User: The target is a KH domain-containing protein from Limosilactobacillus.

Target sequence: MTEPDTKALIKALVAPLVRQPDKIRIAESDQGKFHRFKLTVDRRDVGRIIGRQGHVVSALRTVIEGSRSRQSHQKKIRFTVHDYRH

Starting minibinder: SRAERELRRLLRLAIAGLSKEELRRLERRVREAAEAAGRVGDPIARHLKEIAAFFARELAKFP

Here is the predicted structure of the unmutated complex.
């Protein structure tokens, strides 16, 4: 799956989970050993994306990062969420 | 709905390169996340259940 497909996948997974899907932003970086995608959502939606004990973000990471086989020649995907505490 | 069809299209493309074992692991982890969300009444549980069900159907297509 190419990078444009990964952004579309992230948006499709996240949009139904948030109150303000128009504020979804995805920053992409291909530096280092990972192909990185950083999700930003409205501040009040972050809790929905993280979920209790991180279960929601863990499931999102599983789907997004698991979309690229470990045997692929492409870099592994790293998915992170902007949590506004940093 | 149109949004659901687009998600399924993207999910199918995303998992096309996975082995049966990789897809089985992915389905299990999403299903477990859906169950955890359901225990606390989080509406994401329905969304995650639908994704897990889709992965389970794709998994059944392997020999």
């Amino acid at each position: 799956m190419t990078e444009p497909d990964t952004k579309a996948l992230i948006k499709a997974l996240v949009a139904p989970l948030v109150r303000q899907p128009d504020k979804i932003r995805i920053a992409e970086s291909d530096q280092g050993k990972f192909h990185r995608f950083k999700l930003t959502v409205d501040r009040r939606d972050v809790g929905r994306i993280i979920g209790r004990q991180g279960h929601v973000v863990s499931a999102l990471r599983t789907v997004i990062e698991g979309s690229r086989s470990r045997q692929s020649h492409q870099k592994k995907i790293r998915f992170t969420v902007h949590d506004y505490r940093h | 709905s149109r949004a659901e069809r687009e998600l399924r299209r993207l999910l199918r493309l995303a998992i096309a390169g996975l082995s049966k074992e990789e897809l089985r692991r992915l389905e299990r982890r999403v299903r477990e996340a859906a169950e955890a969300a359901g225990r606390v009444g989080d509406p994401i549980a329905r969304h995650l259940k639908e994704i897990a069900a889709f992965f389970a159907r794709e998994l059944a297509k392997f020999p």

All structures and effects on binding discussed here are computed predictions, not laboratory measurements.

The first step is L11H, in binder helix 1. Leu11 has no assignable partners, since the starting design has no reliable placement on the target. How would you characterise the impact on the bound state?

Model: The bound state is predicted to be destabilised. The His11 variant cannot be placed reliably either, so contacts offer no explanation. The starting sequence remains the working design.

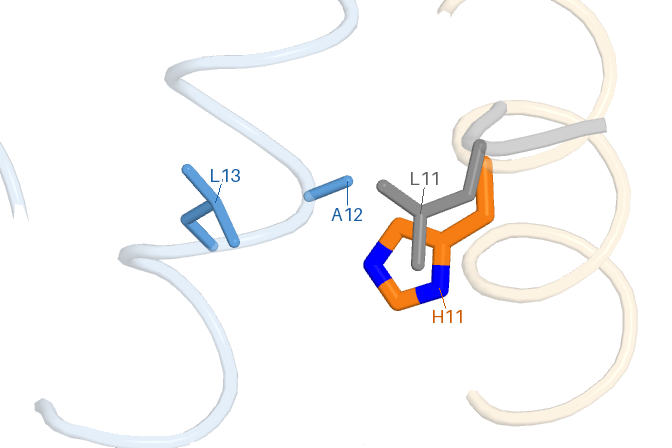
L11H near target Ala12 and Leu13, with the old binder laid onto the new pose, the old side chain gray, the new one orange and target residues blue. Each close-up shows one of several predicted models, with close polar atoms joined by dashes; the description keeps to bonds found in a majority of the models.

User: If L11Q went in at that same unresolved position, would the complex be more or less stable?

Model: Less stable, as modelled, so Leu11 stays. The binding mode is still uncertain, and perhaps a polar amide is a poor substitute for leucine's hydrocarbon.

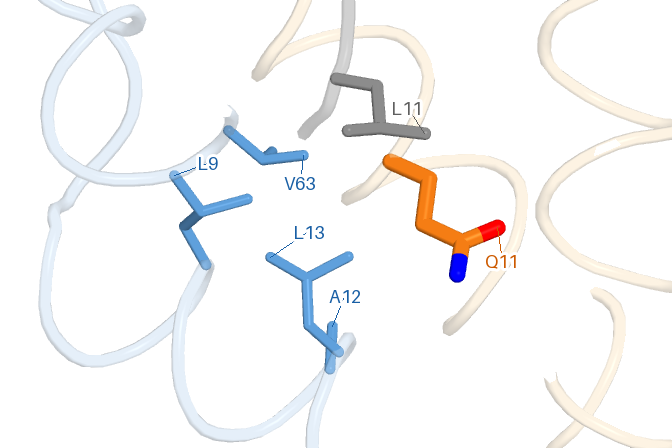
L11Q with target Leu9, Ala12, Leu13 and Val63.

User: A33S adds a hydroxyl to Ala33 in binder helix 2, whose partners are also unknown. Would you keep the variant or drop it?

Model: Keep it; predicted binding improves, and it becomes the working design. The binder now adopts a defined pose, with Ser33 against target Ala59. A small side chain seems to fit beside that helix, but no hydrogen bond to the target appears, leaving the hydroxyl's benefit unexplained.

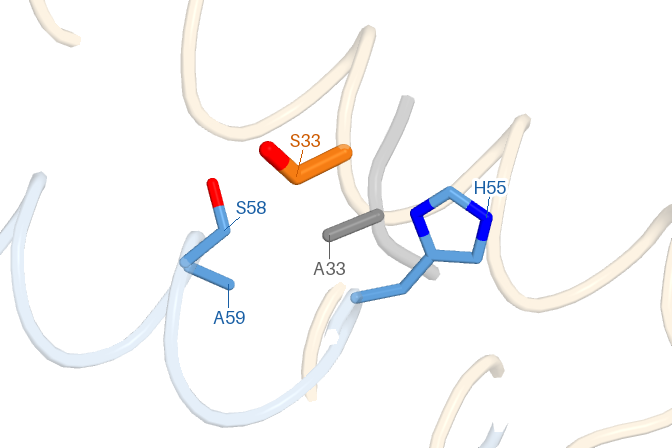
A33S with target His55, Ser58 and Ala59.

User: In this pose, binder Leu11 rests on target Leu9. Choose one label for L11T: beneficial, detrimental, or neutral.

Model: Detrimental, by prediction. The placement becomes uncertain again, possibly because the shorter, partly polar threonine covers Leu9 less well.

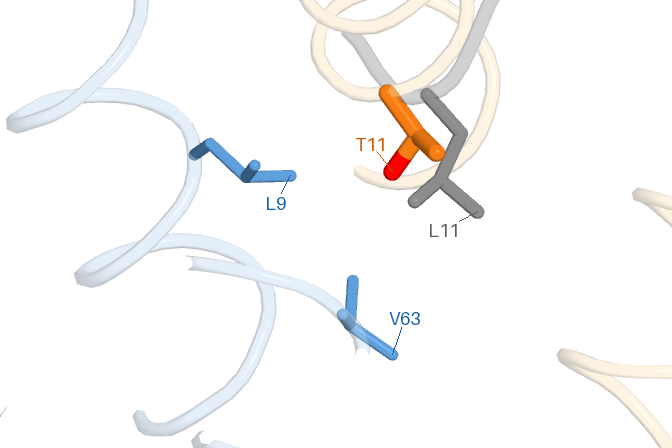
L11T with target Leu9 and Val63.

User: Leu48, in binder helix 3, touches target Ala59. Explain how L48K changes binding.

Model: It sharply erodes predicted binding. No clear pose survives, probably because burying lysine's charge against a nonpolar surface means stripping away its water with nothing in return.

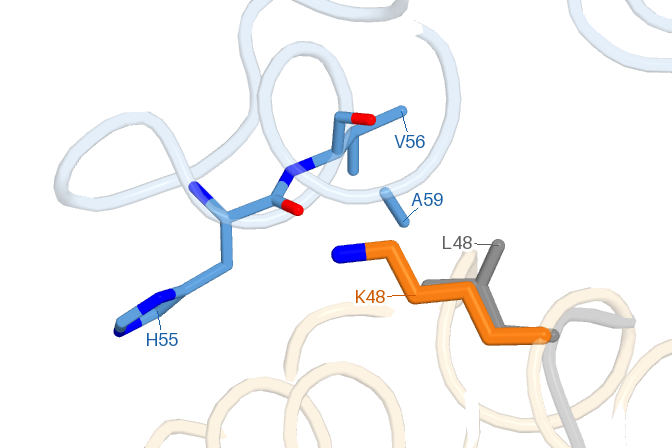
L48K laid onto the earlier design's pose, near target His55, Val56 and Ala59.

User: Phe55, also in binder helix 3, lies against target Val63. What impact does F55D have on the bound state?

Model: The modelled bound state is greatly destabilised, and the binder loses its defined position. Aspartate likely removes the ring's hydrophobic cover from Val63 while putting a charge next to it.

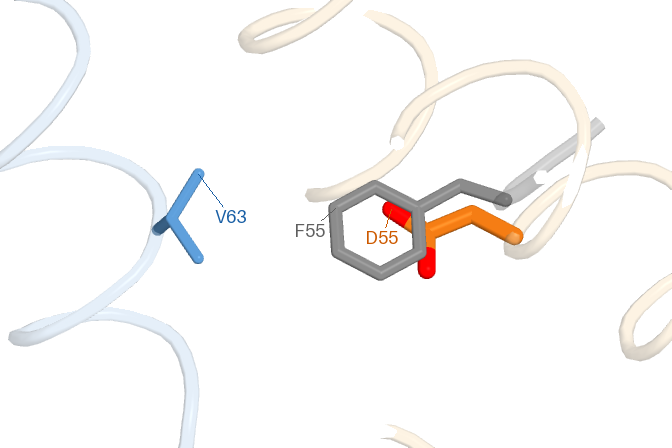
F55D with target Val63.

User: Back to binder Leu11 and its contact with target Leu9. Would L11Y make the complex more or less stable?

Model: Less stable in the prediction, with no dependable pose. Histidine, glutamine, threonine and tyrosine differ in size but all fall short, suggesting that this site prefers leucine's shape and wholly nonpolar character.

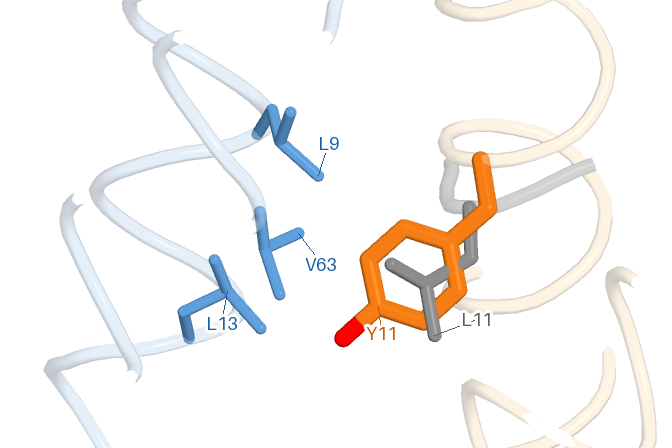
L11Y with target Leu9, Leu13 and Val63.

User: Leu7, in binder helix 1, nestles against target Ala12 and Leu13. Would you keep or drop L7F?

Model: Drop it; predicted binding probably suffers, though there is some doubt. The variant has no settled placement. Phenylalanine is still hydrophobic, so any penalty may come from fitting a rigid ring against the target helix.

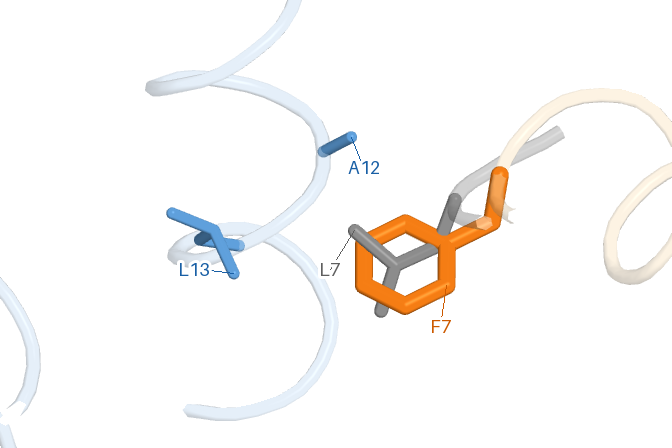
L7F with target Ala12 and Leu13.

User: His47, in binder helix 3, contacts target Leu17. Is H47Y beneficial, detrimental, or neutral?

Model: Beneficial, by a large predicted margin. Tyr47 retains Leu17, reaches target Pro16 and hydrogen-bonds to the backbone of target Leu13. Binder Leu48 also gains contact with target Val56. The longer aromatic side chain plausibly fills this nonpolar patch while delivering its hydroxyl to a backbone partner. The working design is now A33S/H47Y.

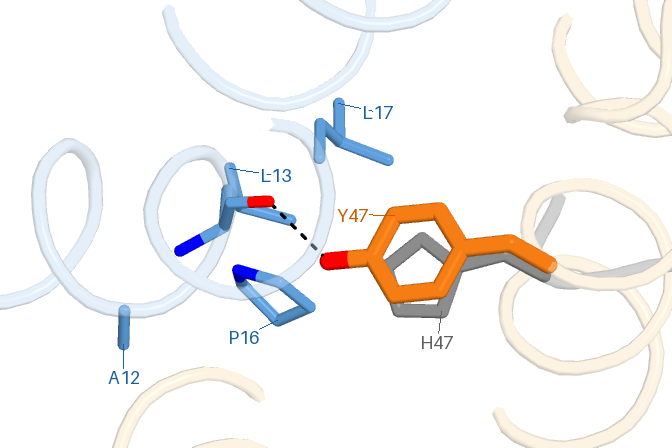
H47Y with target Ala12, Leu13, Pro16 and Leu17.

User: Leu18, in the loop after binder helix 1, leans on target Ser69. Briefly, how does L18E change binding?

Model: It is expected to erode binding severely, leaving the pose unresolved. Glutamate may be costly to tuck against the target loop, or it may unsettle the binder's own turn.

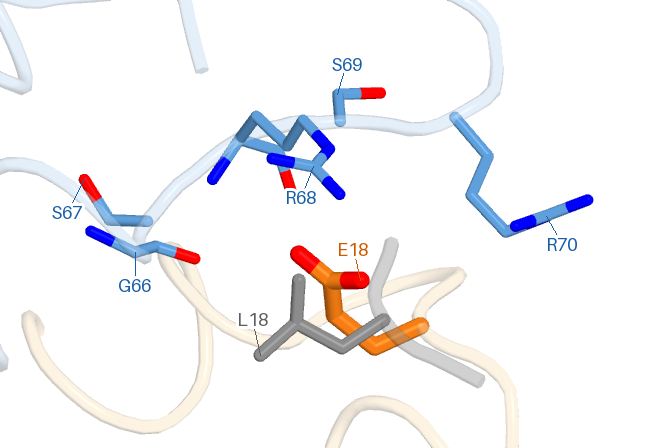
L18E with the target stretch from Gly66 to Arg70.

User: Ala14, in binder helix 1, only grazes target Leu9 and Ser67. How would you characterise the bound state after A14Y?

Model: It is strongly destabilised in the model. Tyr14 presses against target Pro4, Thr6, Leu9 and Ser67, and hydrogen-bonds to the backbone of Asp5 and Thr6. These added contacts do not explain the loss, though accommodating so large a ring might strain the fit.

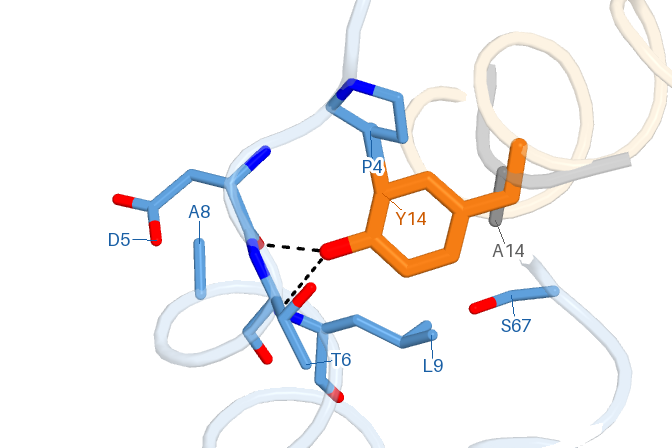
A14Y with target Pro4, Asp5, Thr6, Leu9 and Ser67.

User: If L18Q replaced the binder leucine beside target Ser69, would the complex be more or less stable?

Model: Less stable, as computed. Gln18 trades the Ser69 contact for a hydrogen bond to the backbone of target Gly66, and binder Ala14 settles against target Ser67. Both polar replacements lose to leucine, so nonpolar packing seems to matter here, with glutamate's charge perhaps adding a further penalty.

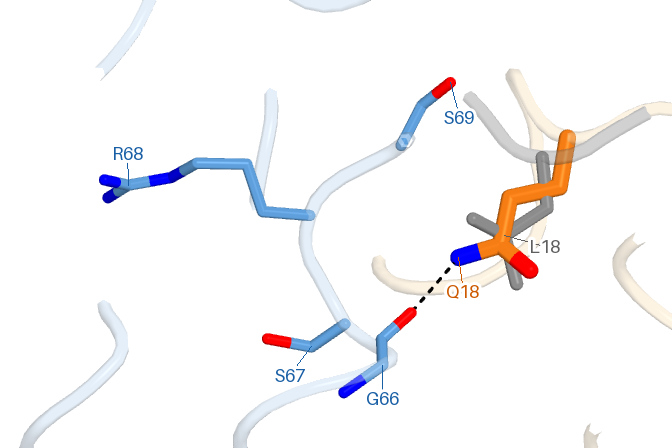
L18Q with target Gly66, Ser67, Arg68 and Ser69.

User: Binder Leu48 now touches both Val56 and Ala59 on the target. Is L48Y one to keep or drop?

Model: Drop it; modelled binding suffers badly. Tyr48 meets target Ala59 and Leu60 but gives up Val56, suggesting that the ring fits poorly in leucine's space. Binder Arg25 no longer sits close to target Arg70, but any relief of charge repulsion is apparently too little to compensate.

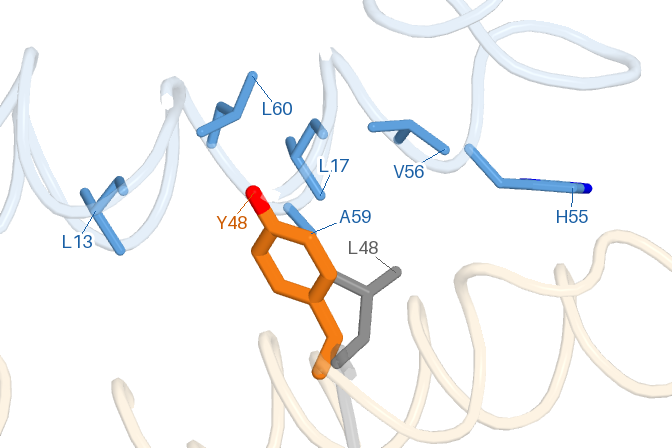
L48Y with target Val56, Ala59 and Leu60 among its neighbours.

User: Val30, in binder helix 2, sits against target Thr62. Which label fits V30F: beneficial, detrimental, or neutral?

Model: Highly detrimental, according to the prediction. Phe30 contacts target Ala59 and Val63 instead. Binder Leu13, Ala14 and Leu26 pick up target Pro4, Ser67 and Val63, respectively. However, binder Leu11 leaves target Leu9, and target Ser69 loses both its packing with Leu18 and its hydrogen bond with Glu22. Such widespread changes suggest that the bulky ring shifts the whole binder.

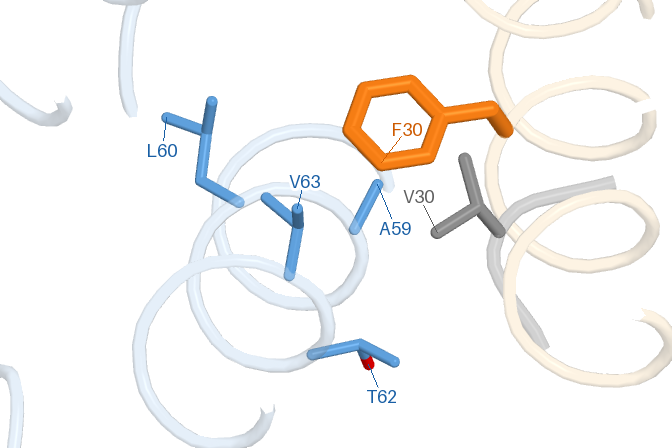
V30F with target Ala59, Leu60, Thr62 and Val63.

User: Binder Leu26, one helical turn earlier, also touches target Thr62. What does L26F do to binding?

Model: It greatly weakens predicted binding. Phe26 lies on target Gly66 in place of Thr62. As at position 30, the helices may sit too close to accept a ring comfortably.

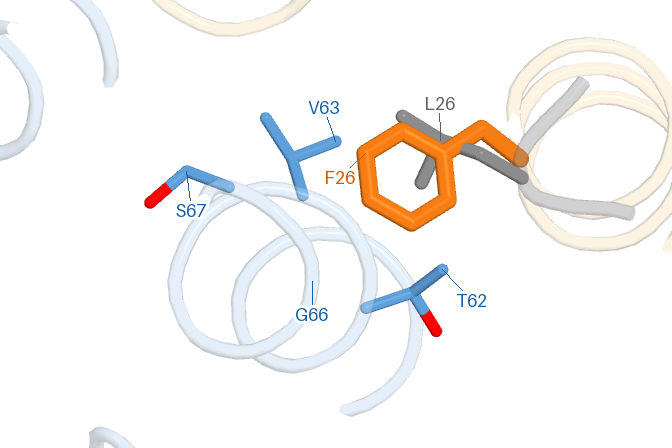
L26F with target Thr62, Val63, Gly66 and Ser67.

User: L48R replaces the binder leucine spanning target Val56 and Ala59. How is the bound state affected?

Model: It is predicted to be heavily destabilised, and no trustworthy pose emerges. Lysine, tyrosine and arginine all bring extra length and a polar or charged tip to a patch that seems to need a compact hydrocarbon.

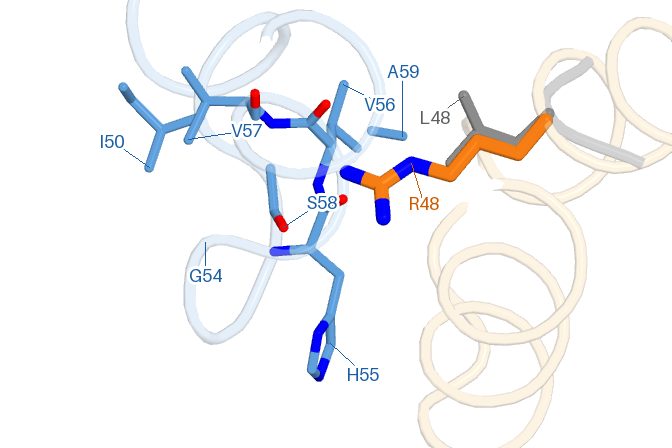
L48R laid onto the earlier design's pose, near target Ile50 and Gly54 through Ala59.

User: Asp42, in the loop before binder helix 3, hydrogen-bonds to the backbone of target Arg52. With D42W, is the complex more or less stable?

Model: Far less stable, as modelled. Trp42 rests on target Gly51 and Arg52 without that bond. Binder Val40 also loses its backbone hydrogen bond to Arg52, and binder Leu48 parts from target Val56. The small aspartate probably secures a loop arrangement that bulk cannot reproduce. The working design remains A33S/H47Y.

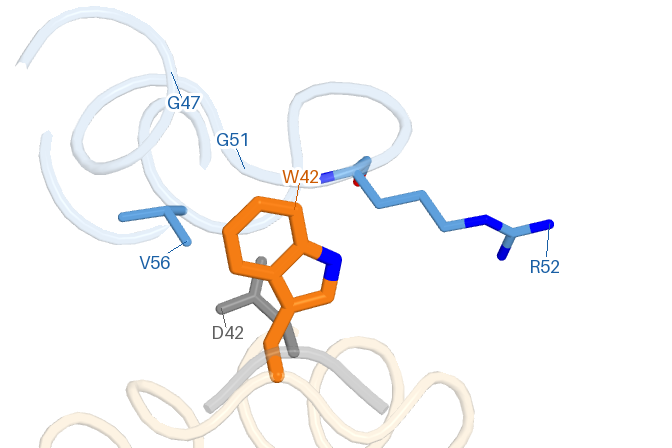
D42W with target Gly47, Gly51, Arg52 and Val56.

User: The binder's own Leu13, in helix 1, makes no consistent contact with the target. Would you keep L13K or drop it?

Model: Keep it; computed binding improves, so the edit joins the working design. Lys13 lies along target Asp5 and forms a salt bridge with it, while binder Ala14 gains contact with target Met1. The likely benefit is a complementary charge at the rim, where lysine can stay partly hydrated.

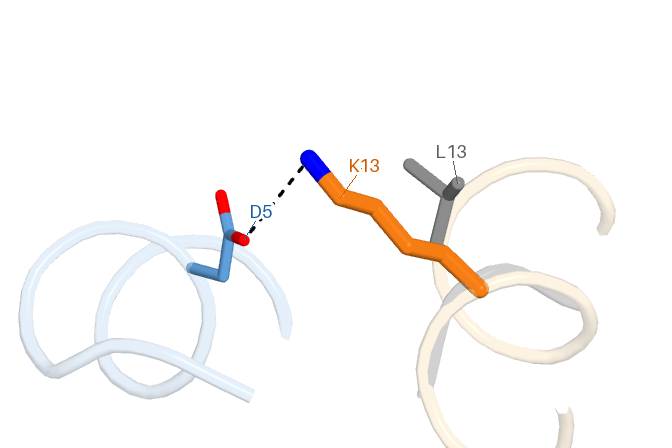
L13K with target Asp5.

User: Which design is best overall?

Model: A33S/H47Y/L13K, which is predicted to bind far better than the starting design and has a confidently modelled interface.

Its sequence: SRAERELRRLLRKAIAGLSKEELRRLERRVRESAEAAGRVGDPIARYLKEIAAFFARELAKFP

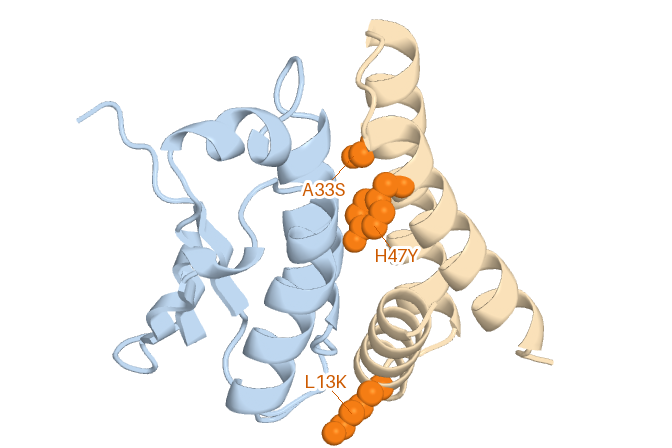
The whole final complex, with the target pale blue, the binder pale orange and the A33S/H47Y/L13K side chains as orange spheres.

User: What does this target want from a binder?

Model: The predictions favor closely fitted nonpolar side chains over the target's helices. Binder Leu7, Leu10 and Leu11 cover target Ala8, Leu9, Ala12 and Leu13. Binder Leu26 and Val30 meet target Thr62, with the small Ser33 beside target Ala59. From binder helix 3, Ile44 and Leu48 cover target Leu17, Val56 and Ala59. Rings suit two binder positions: Phe55 on target Val63, and Tyr47, which combines packing on target Pro16 and Leu17 with a backbone hydrogen bond.

Around the edge, they favor specific polar pairings: binder Lys13 with target Asp5, binder Glu22 with target Ser69 and the Arg70 backbone, and binder Asp42 and the Val40 backbone with target Arg52.

They argue against polar or charged replacements at binder positions 11, 18, 48 and 55, and against bulky rings at 14, 26, 30, 42, 48 and probably 7, even where those rings make additional contacts.